Designing a minibinder against ribosomal protein bS20

An arginine, set among lysines and other arginines on a helix near the end of the chain, marks the binding site on small ribosomal subunit protein bS20 from Verrucomicrobiota. The binder is an 83-residue minibinder. All structures and all shifts in binding described here come from computation, with nothing measured in the laboratory.

Target sequence: MPNIKSAKRRMRSDEVKQTRNRGIKSSLKTAERRLDDAIKDGNKENTSSALKDVNSSYDRAAKHGVIHASKASRKKSRLAARANAAA

Starting design: GLSLSEDEELSYEEVVRLFEDYAGPEYRRKFLGIAREFGMKPGMRYDLDDLADFADDALKYSKSPDFKLAARRLKGMAARLAQ

In silico complex, binder last:
Amino acid sequence: MPNIKSAKRRMRSDEVKQTRNRGIKSSLKTAERRLDDAIKDGNKENTSSALKDVNSSYDRAAKHGVIHASKASRKKSRLAARANAAA
Amino acid sequence: GLSLSEDEELSYEEVVRLFEDYAGPEYRRKFLGIAREFGMKPGMRYDLDDLADFADDALKYSKSPDFKLAARRLKGMAARLAQ
């Protein structure tokens, strides 16, 4: 069993990556919910701030491979339009 | 009928053509209006998840009954293509 240390190291690395990816996905959900809440409240400043946070969350998700960069770009475009159409 | 897998993408022009075929020629201008307002753009590509999200945004946030009707048709098209 010469590879036990390598297998243990790989398992821990996979667990760290999976935990990070779950955090990124959770941040996406939270950021989108806050955008929707700001839109419903009619608060233009909070809507602008929430949109910046959503865009950052999608950029981070693309950086870590949670979502393809082209799909992140489409999501950001749609969410900006959502904020603008609701104004 | 045409069916798409989860990962297949359509060009903007293909979405417009498929929607016109699905909903009728009278819906073309309405679709172009909601696409412009809700962030679908020429030169971008769209999967079924994108189409469903776009339709849901238009249904939720459009103030136009005509655009909401077109969005309901688009959601129906996306569901048909997923089969």
């Amino acid at each position: 069993m010469p590879n036990i240390k390598s297998a243990k190291r790989r398992m821990r690395s996979d667990e760290v990556k999976q935990t990070r990816n779950r955090g990124i996905k959770s941040s996406l959900k939270t950021a989108e919910r806050r955008l929707d809440d700001a839109i419903k409240d009619g608060n233009k400043e909070n809507t602008s701030s929430a949109l910046k946070d959503v865009n950052s969350s999608y950029d981070r998700a693309a950086k870590h491979g949670v979502i393809h960069a082209s799909k992140a770009s489409r999501k950001k475009s749609r969410l900006a339009a959502r904020a603008n159409a609701a104004a | 009928g045409l069916s798409l897998s989860e990962d297949e993408e359509l060009s903007y022009e293909e979405v417009v053509r498929l929607f016109e075929d699905y909903a009728g020629p009278e819906y073309r201008r309405k679709f172009l209006g909601i696409a412009r307002e809700f962030g679908m753009k020429p030169g971008m590509r769209y999967d079924l998840d994108d189409l469903a999200d776009f339709a849901d945004d238009a249904l939720k946030y459009s103030k136009s009954p005509d655009f909401k009707l077109a969005a309901r048709r688009l959601k129906g098209m996306a569901a048909r293509l997923a089969q």

That arginine is target R74. In the starting design, binder E9, D47 and D50 form salt bridges with it, M44 and Y46 lie against it, and the backbone of R45 hydrogen-bonds to it. The binder's third helix presents a row of aspartates to target K71, K75, R78 and R82, while its second helix rests on target A85. Each step makes one or more replacements in the incumbent, the best design so far, and is judged against it. Replacements always refer to binder residues.

Step 1, D50Q/D57E, makes the binder less likely to bind, by the model. Both positions are on the third helix, where D50 pairs with target K71 and R74, and D57 with target R78 and R82. Glutamine removes a charge, and glutamate moves one farther from the backbone. The variant cannot be placed on the target with confidence, and either replacement could be responsible. The starting design stays.

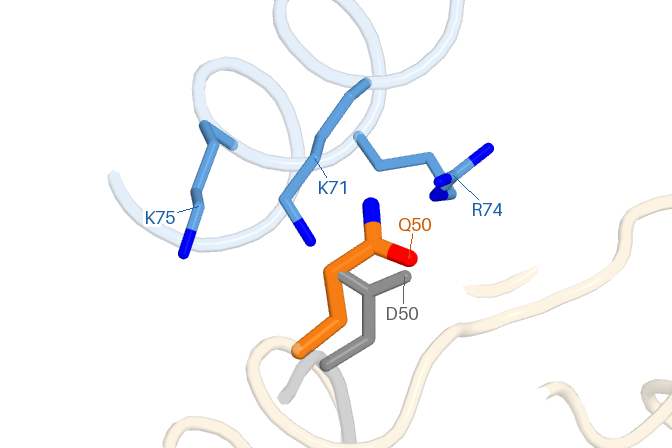
D50Q laid onto the earlier design's pose, with the old side chain in gray, the new one in orange, and target K71, R74 and K75 in blue. Throughout, dashed lines are the polar contacts of just the one model drawn; the text follows the consensus of the predictions, so the two can differ.

Step 2 is Y46Q, and predicted binding becomes less likely. The tyrosine sits in the loop before the third helix and lies against target R74. With glutamine there, no reliable arrangement of the complex emerges. A flat aromatic ring probably gives the arginine a surface that a flexible amide cannot, and Y46 is kept.

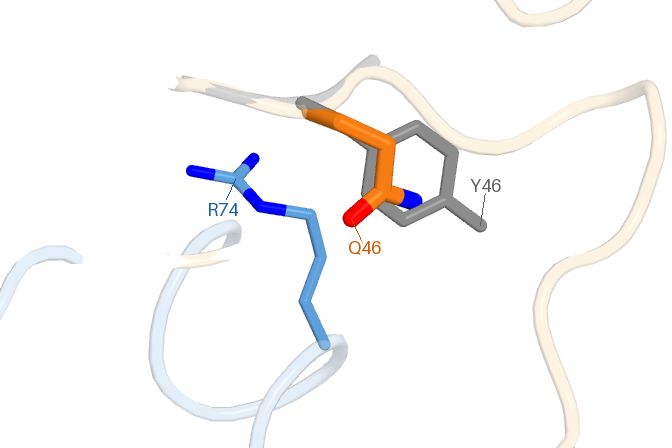
Y46Q beside target R74, laid onto the earlier design's pose.

With D53E in step 3, the model finds the design far more likely to bind. This third-helix residue keeps the same partners, forming salt bridges with target K75 and R78 and resting against R78. Elsewhere, binder M44 loses its contact with target R74, and binder D49 its bridges to target K71 and K75. The contacts alone do not explain so large a gain, though the extra methylene may let the carboxylate meet its partners with less strain. This variant becomes the incumbent.

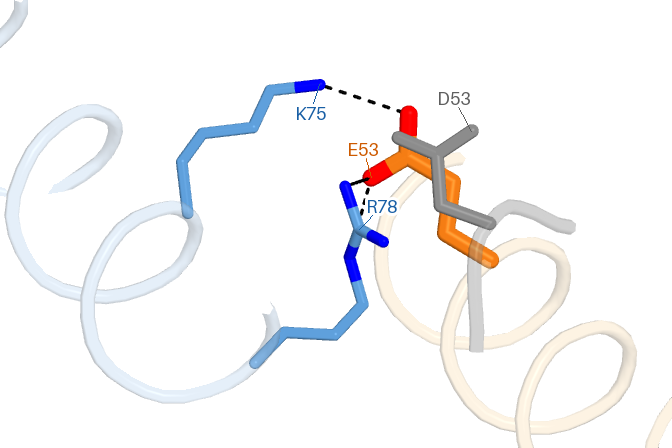
D53E with target K75 and R78.

Step 4 combines R45P/F54V/K60S, which leaves binding far less likely in the model. In the incumbent, the loop backbone at R45 hydrogen-bonds to target R74. On the third helix, F54 leans on target R78 and K60 has no lasting partner. The variant has no dependable position on the target. Proline could distort the loop and valine could weaken the helix or its packing, but the effects cannot be separated. None is kept.

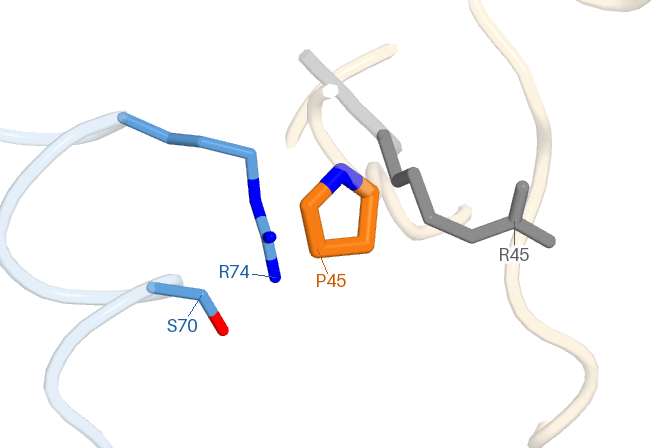
R45P laid onto the earlier design's pose, near target S70 and R74.

F38V/E53Q, in step 5, is far less likely to bind by the model's estimate. F38 on the second helix covers target A85, and E53 bridges target K75 and R78. Valine has less reach than phenylalanine, and glutamine keeps the shape of glutamate without its charge. Either loss might account for the complex becoming uncertain, and the pair is dropped.

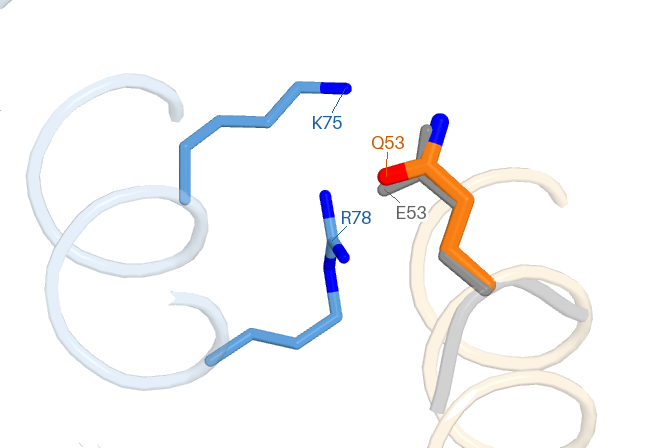
E53Q with target K75 and R78, laid onto the earlier design's pose.

Step 6 brings E9Q/D47E, and the computed likelihood of binding falls sharply. Both are loop residues that form salt bridges with target R74, and D47 also pairs with target K71. The model settles on no clear placement for the variant. Neutralizing one acid while lengthening the other may upset the cluster around the arginine, though neither replacement is tested alone here. The incumbent stands.

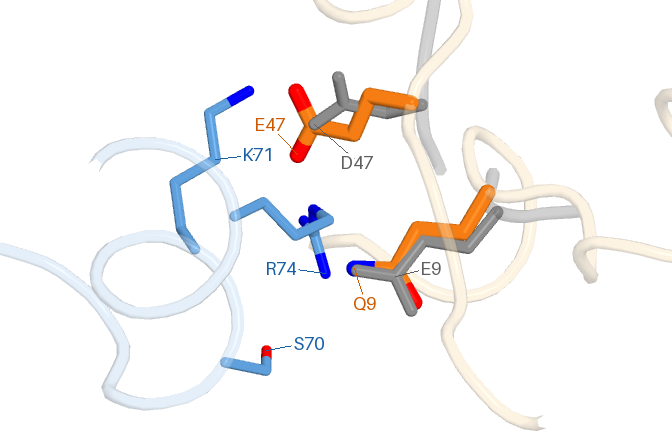
D47E and E9Q laid onto the earlier design's pose, with target S70, K71 and R74.

After R45S/D49E in step 7, the binder is more likely to bind, by the model. Serine keeps the hydrogen bond to target R74, which comes from the loop's backbone. Early in the third helix, D49 only grazes target K71, whereas E49 forms salt bridges with target K71 and K75. Binder M44 also comes to rest on target S73. The longer acid plausibly helps, as may removing an arginine from beside a positive surface. Both replacements are carried forward.

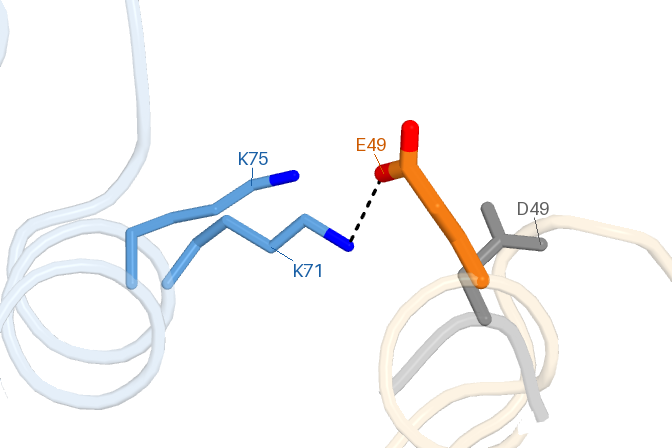
D49E with target K71 and K75.

Step 8 makes the single replacement D47A, and the model rates binding far less likely. Alanine removes the loop carboxylate that links target K71 and R74, and no trustworthy complex is predicted. This suggests that those salt bridges are central to the interface, although aspartate may also help to start the third helix. D47 remains.

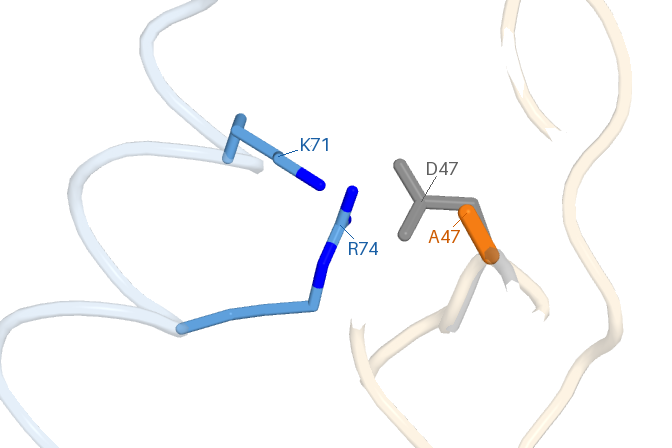
D47A near target K71 and R74, laid onto the earlier design's pose.

In step 9, I34M raises the predicted likelihood of binding. Neither side chain at this second-helix position holds a lasting contact with the target, and the only change at the interface is that binder D57 stops resting on target R82. The contacts do not explain the gain. Unbranched methionine may simply suit the helix or the binder's own packing better, and it joins the incumbent.

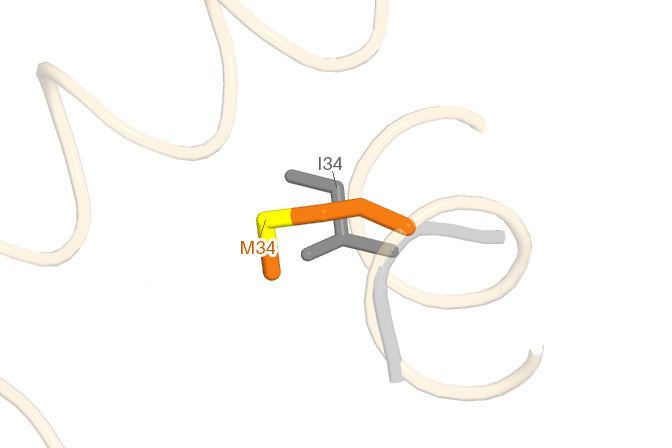
I34M, with no target residue close enough to be drawn.

Step 10, E53Y, gives a design that the model considers far less likely to bind. Glutamate here pairs with target K75 and R78, while the tyrosine variant's placement is left in doubt. An aromatic ring can stack on arginine, but it is bulky and brings no negative charge. Taken with the aspartate result, this suggests that the position needs both charge and reach. E53 stays.

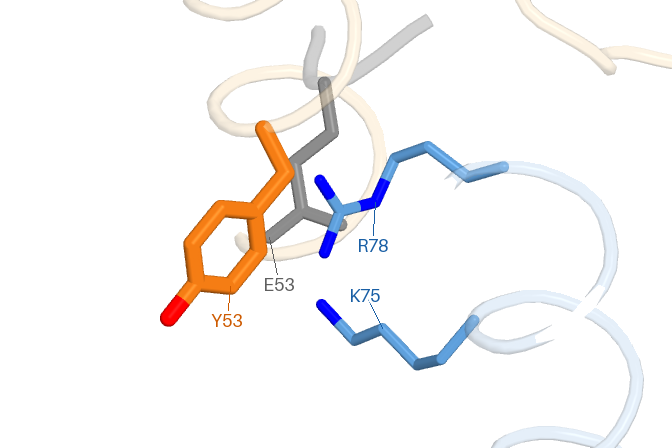
E53Y with target K75 and R78.

E37K follows in step 11, and binding is predicted to be far less likely. In the incumbent this second-helix glutamate only brushes target A81 and A85, so its direct contacts do not explain why the variant finds no convincing fit. Reversing its charge may bring repulsion from the strongly basic target, or disturb charge pairing within the binder. The glutamate is kept.

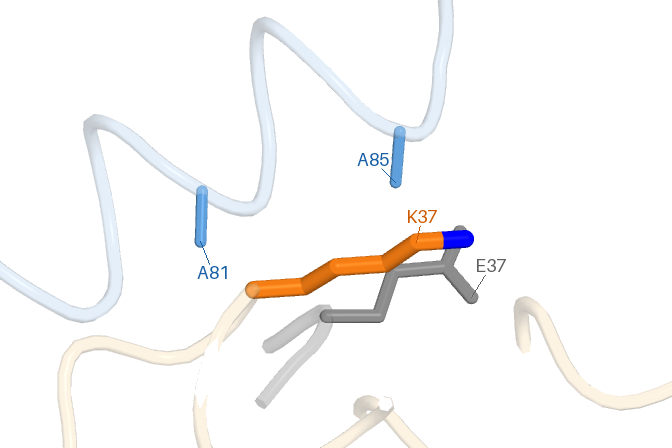
E37K laid onto the earlier design's pose, near target A81 and A85.

Step 12 pairs R29S/L59E, and by the model the result is far less likely to bind. Position 29 on the second helix and position 59 on the third have no consistent target contact before or after. Even so, binder M44 leaves target S73 and binder D47 loses its bridge to target R74. The effect looks indirect, perhaps from putting a charge where leucine supports the fold, but the two replacements are not separated. Both are discarded.

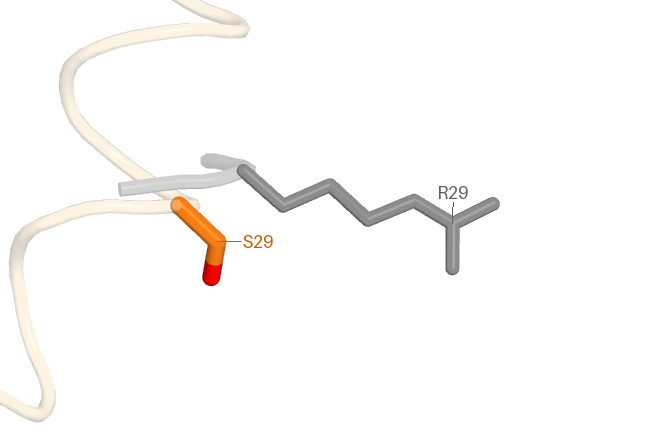
R29S, with no target residue near enough to show.

With M44Q in step 13, the modelled chance of binding drops steeply. Methionine in this loop sits against target S73, whereas glutamine only skims target S73 and R74. The side chains are similar in length, so the loss probably reflects a polar amide packing less well here than a nonpolar group. The incumbent is unchanged.

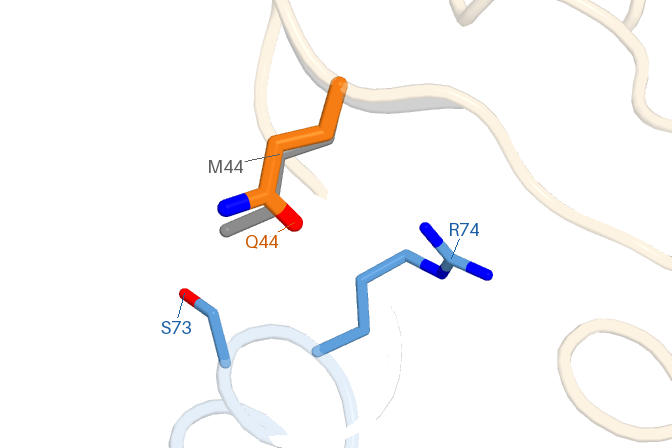
M44Q with target S73 and R74, the old binder laid onto the new pose.

Step 14 is E9F, which the model judges far less likely to bind. The loop glutamate's salt bridge with target R74 gives way to a ring lying against the same arginine, and binder D47 loses its own bridge to that residue. At this position, packing appears to be a poor substitute for charge. E9 is retained.

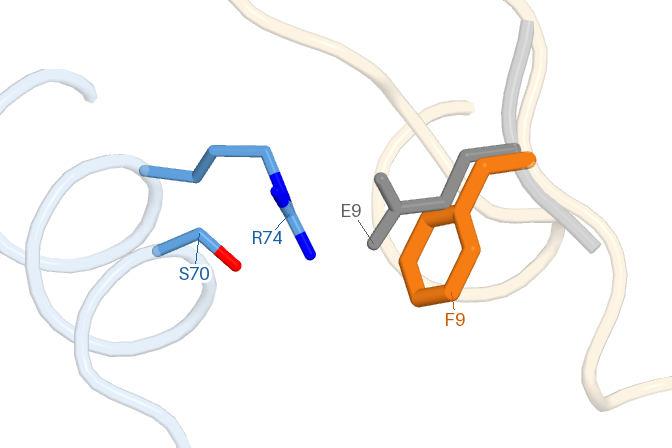
E9F with target S70 and R74.

Y61E, in step 15, makes predicted binding far less likely. The tyrosine, at the far end of the third helix, lies across target R82 and A86. Glutamate could in principle pair with the arginine, yet the variant takes up no well-defined position. This end of the site seems to reward a broad packing surface more than another negative charge, and Y61 stays.

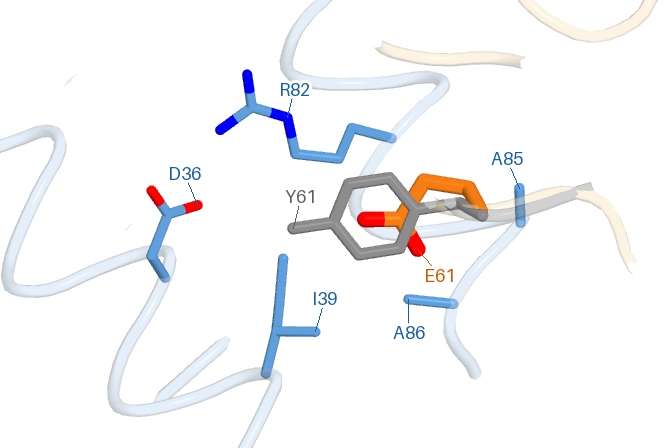
Y61E laid onto the earlier design's pose, with target D36, I39, R82, A85 and A86.

Step 16 introduces L18M/M44W/F54N, and the design comes out more likely to bind in the model. Where M44 meets only target S73, tryptophan spreads over target S73, R74 and S77. N54 rests on target R78 as phenylalanine does, and position 18 on the first helix has no regular target contact either way. The wider footprint of the indole ring is a plausible cause, though no variant isolates it. All three replacements enter the incumbent.

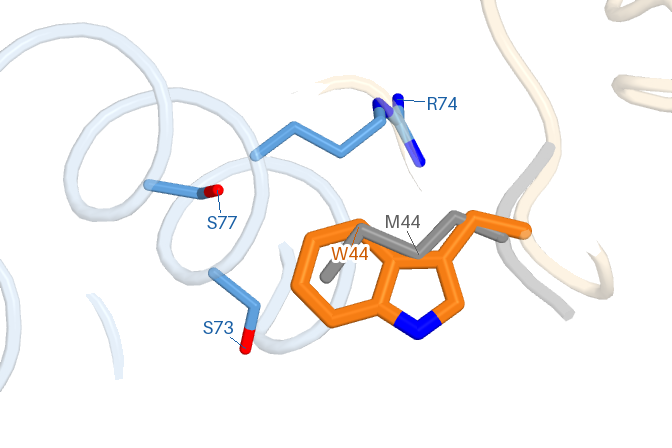
M44W with target S73, R74 and S77.

For K41T/Y46Q/K63Y in step 17, the computed likelihood of binding is far lower. All are loop positions: K41 lightly touches target S77, Y46 lies against target R74, and K63 hydrogen-bonds to the backbone of target A85. The variant's contacts are too uncertain to read. Y46Q is unfavorable alone in step 2 and probably contributes, but the lysine replacements may add to the loss. The set is not kept.

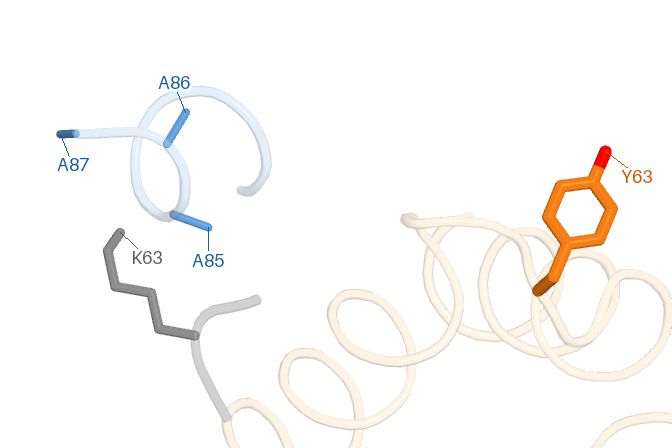
K63Y laid onto the earlier design's pose, near target A85, A86 and A87.

Step 18, S11T/K41L/S45R, leaves the binder about as likely to bind as before, by the model. Among these loop positions, 11 still has no stable target contact, 41 still grazes target S77, and 45 keeps its backbone hydrogen bond to target R74. Unless opposing effects cancel, arginine and serine serve about equally at 45, which hints that D49E matters more in step 7. The incumbent stays.

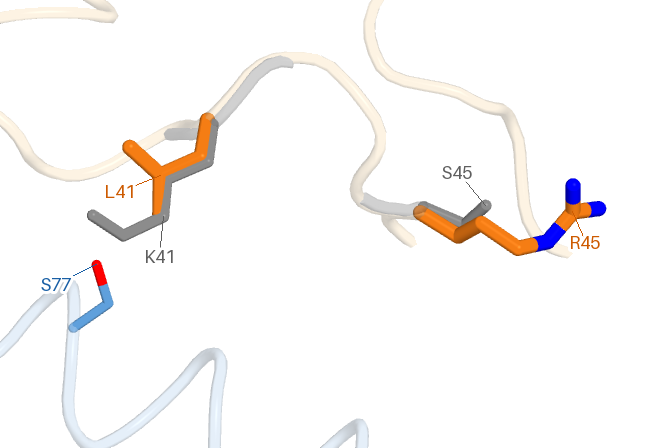
S45R and K41L, with target S77.

The best design overall is the incumbent from step 16. It carries L18M/I34M/M44W/R45S/D49E/D53E/F54N and, by the model, is far more likely to bind than the starting design, with a confidently predicted interface.

Final design: GLSLSEDEELSYEEVVRMFEDYAGPEYRRKFLGMAREFGMKPGWSYDLEDLAENADDALKYSKSPDFKLAARRLKGMAARLAQ

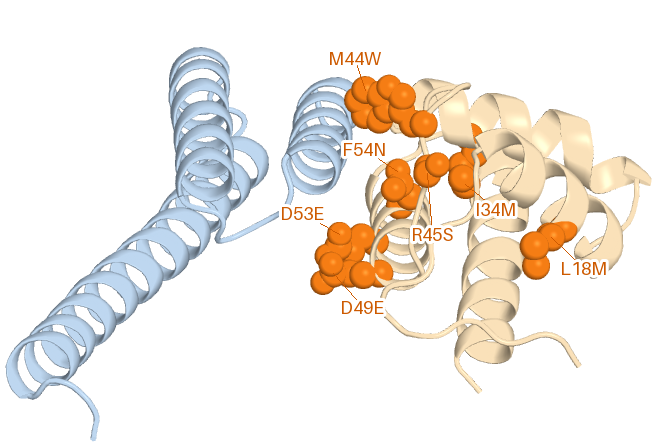
The whole final complex, with the target in pale blue, the binder in pale orange, and side chains that differ from the start as orange spheres.

Against this target, the predictions favor a band of acids matched to the basic helix. Binder E9, D47 and D50 surround target R74, with D47 and D50 also reaching target K71. Farther along, binder E49 pairs with target K71 and K75, E53 with target K75 and R78, and D57 with target R78 and R82. Single replacements support the acids at 9, 47 and 53 most directly. Length matters position by position: glutamate is strongly favored over aspartate at 53 and probably helps at 49, while at 47 and 57 it appears only in combinations that fare worse.

Around those charges, the predictions favor large packing side chains: binder Y46 on target R74, Y61 on target R82 and A86, tryptophan or methionine at 44 near target S73, and possibly F38 on target A85. Binder position 45 works through its backbone and accepts serine or arginine, and methionine is preferred to isoleucine at 34 without any lasting target contact. The changes to avoid are trading the central acids for neutral or aromatic residues, putting glutamine at 44 or 46 or glutamate at 61, and reversing the charge at 37. Proline at 45 and an acid at 59 are also suspect, although each is seen only alongside other replacements.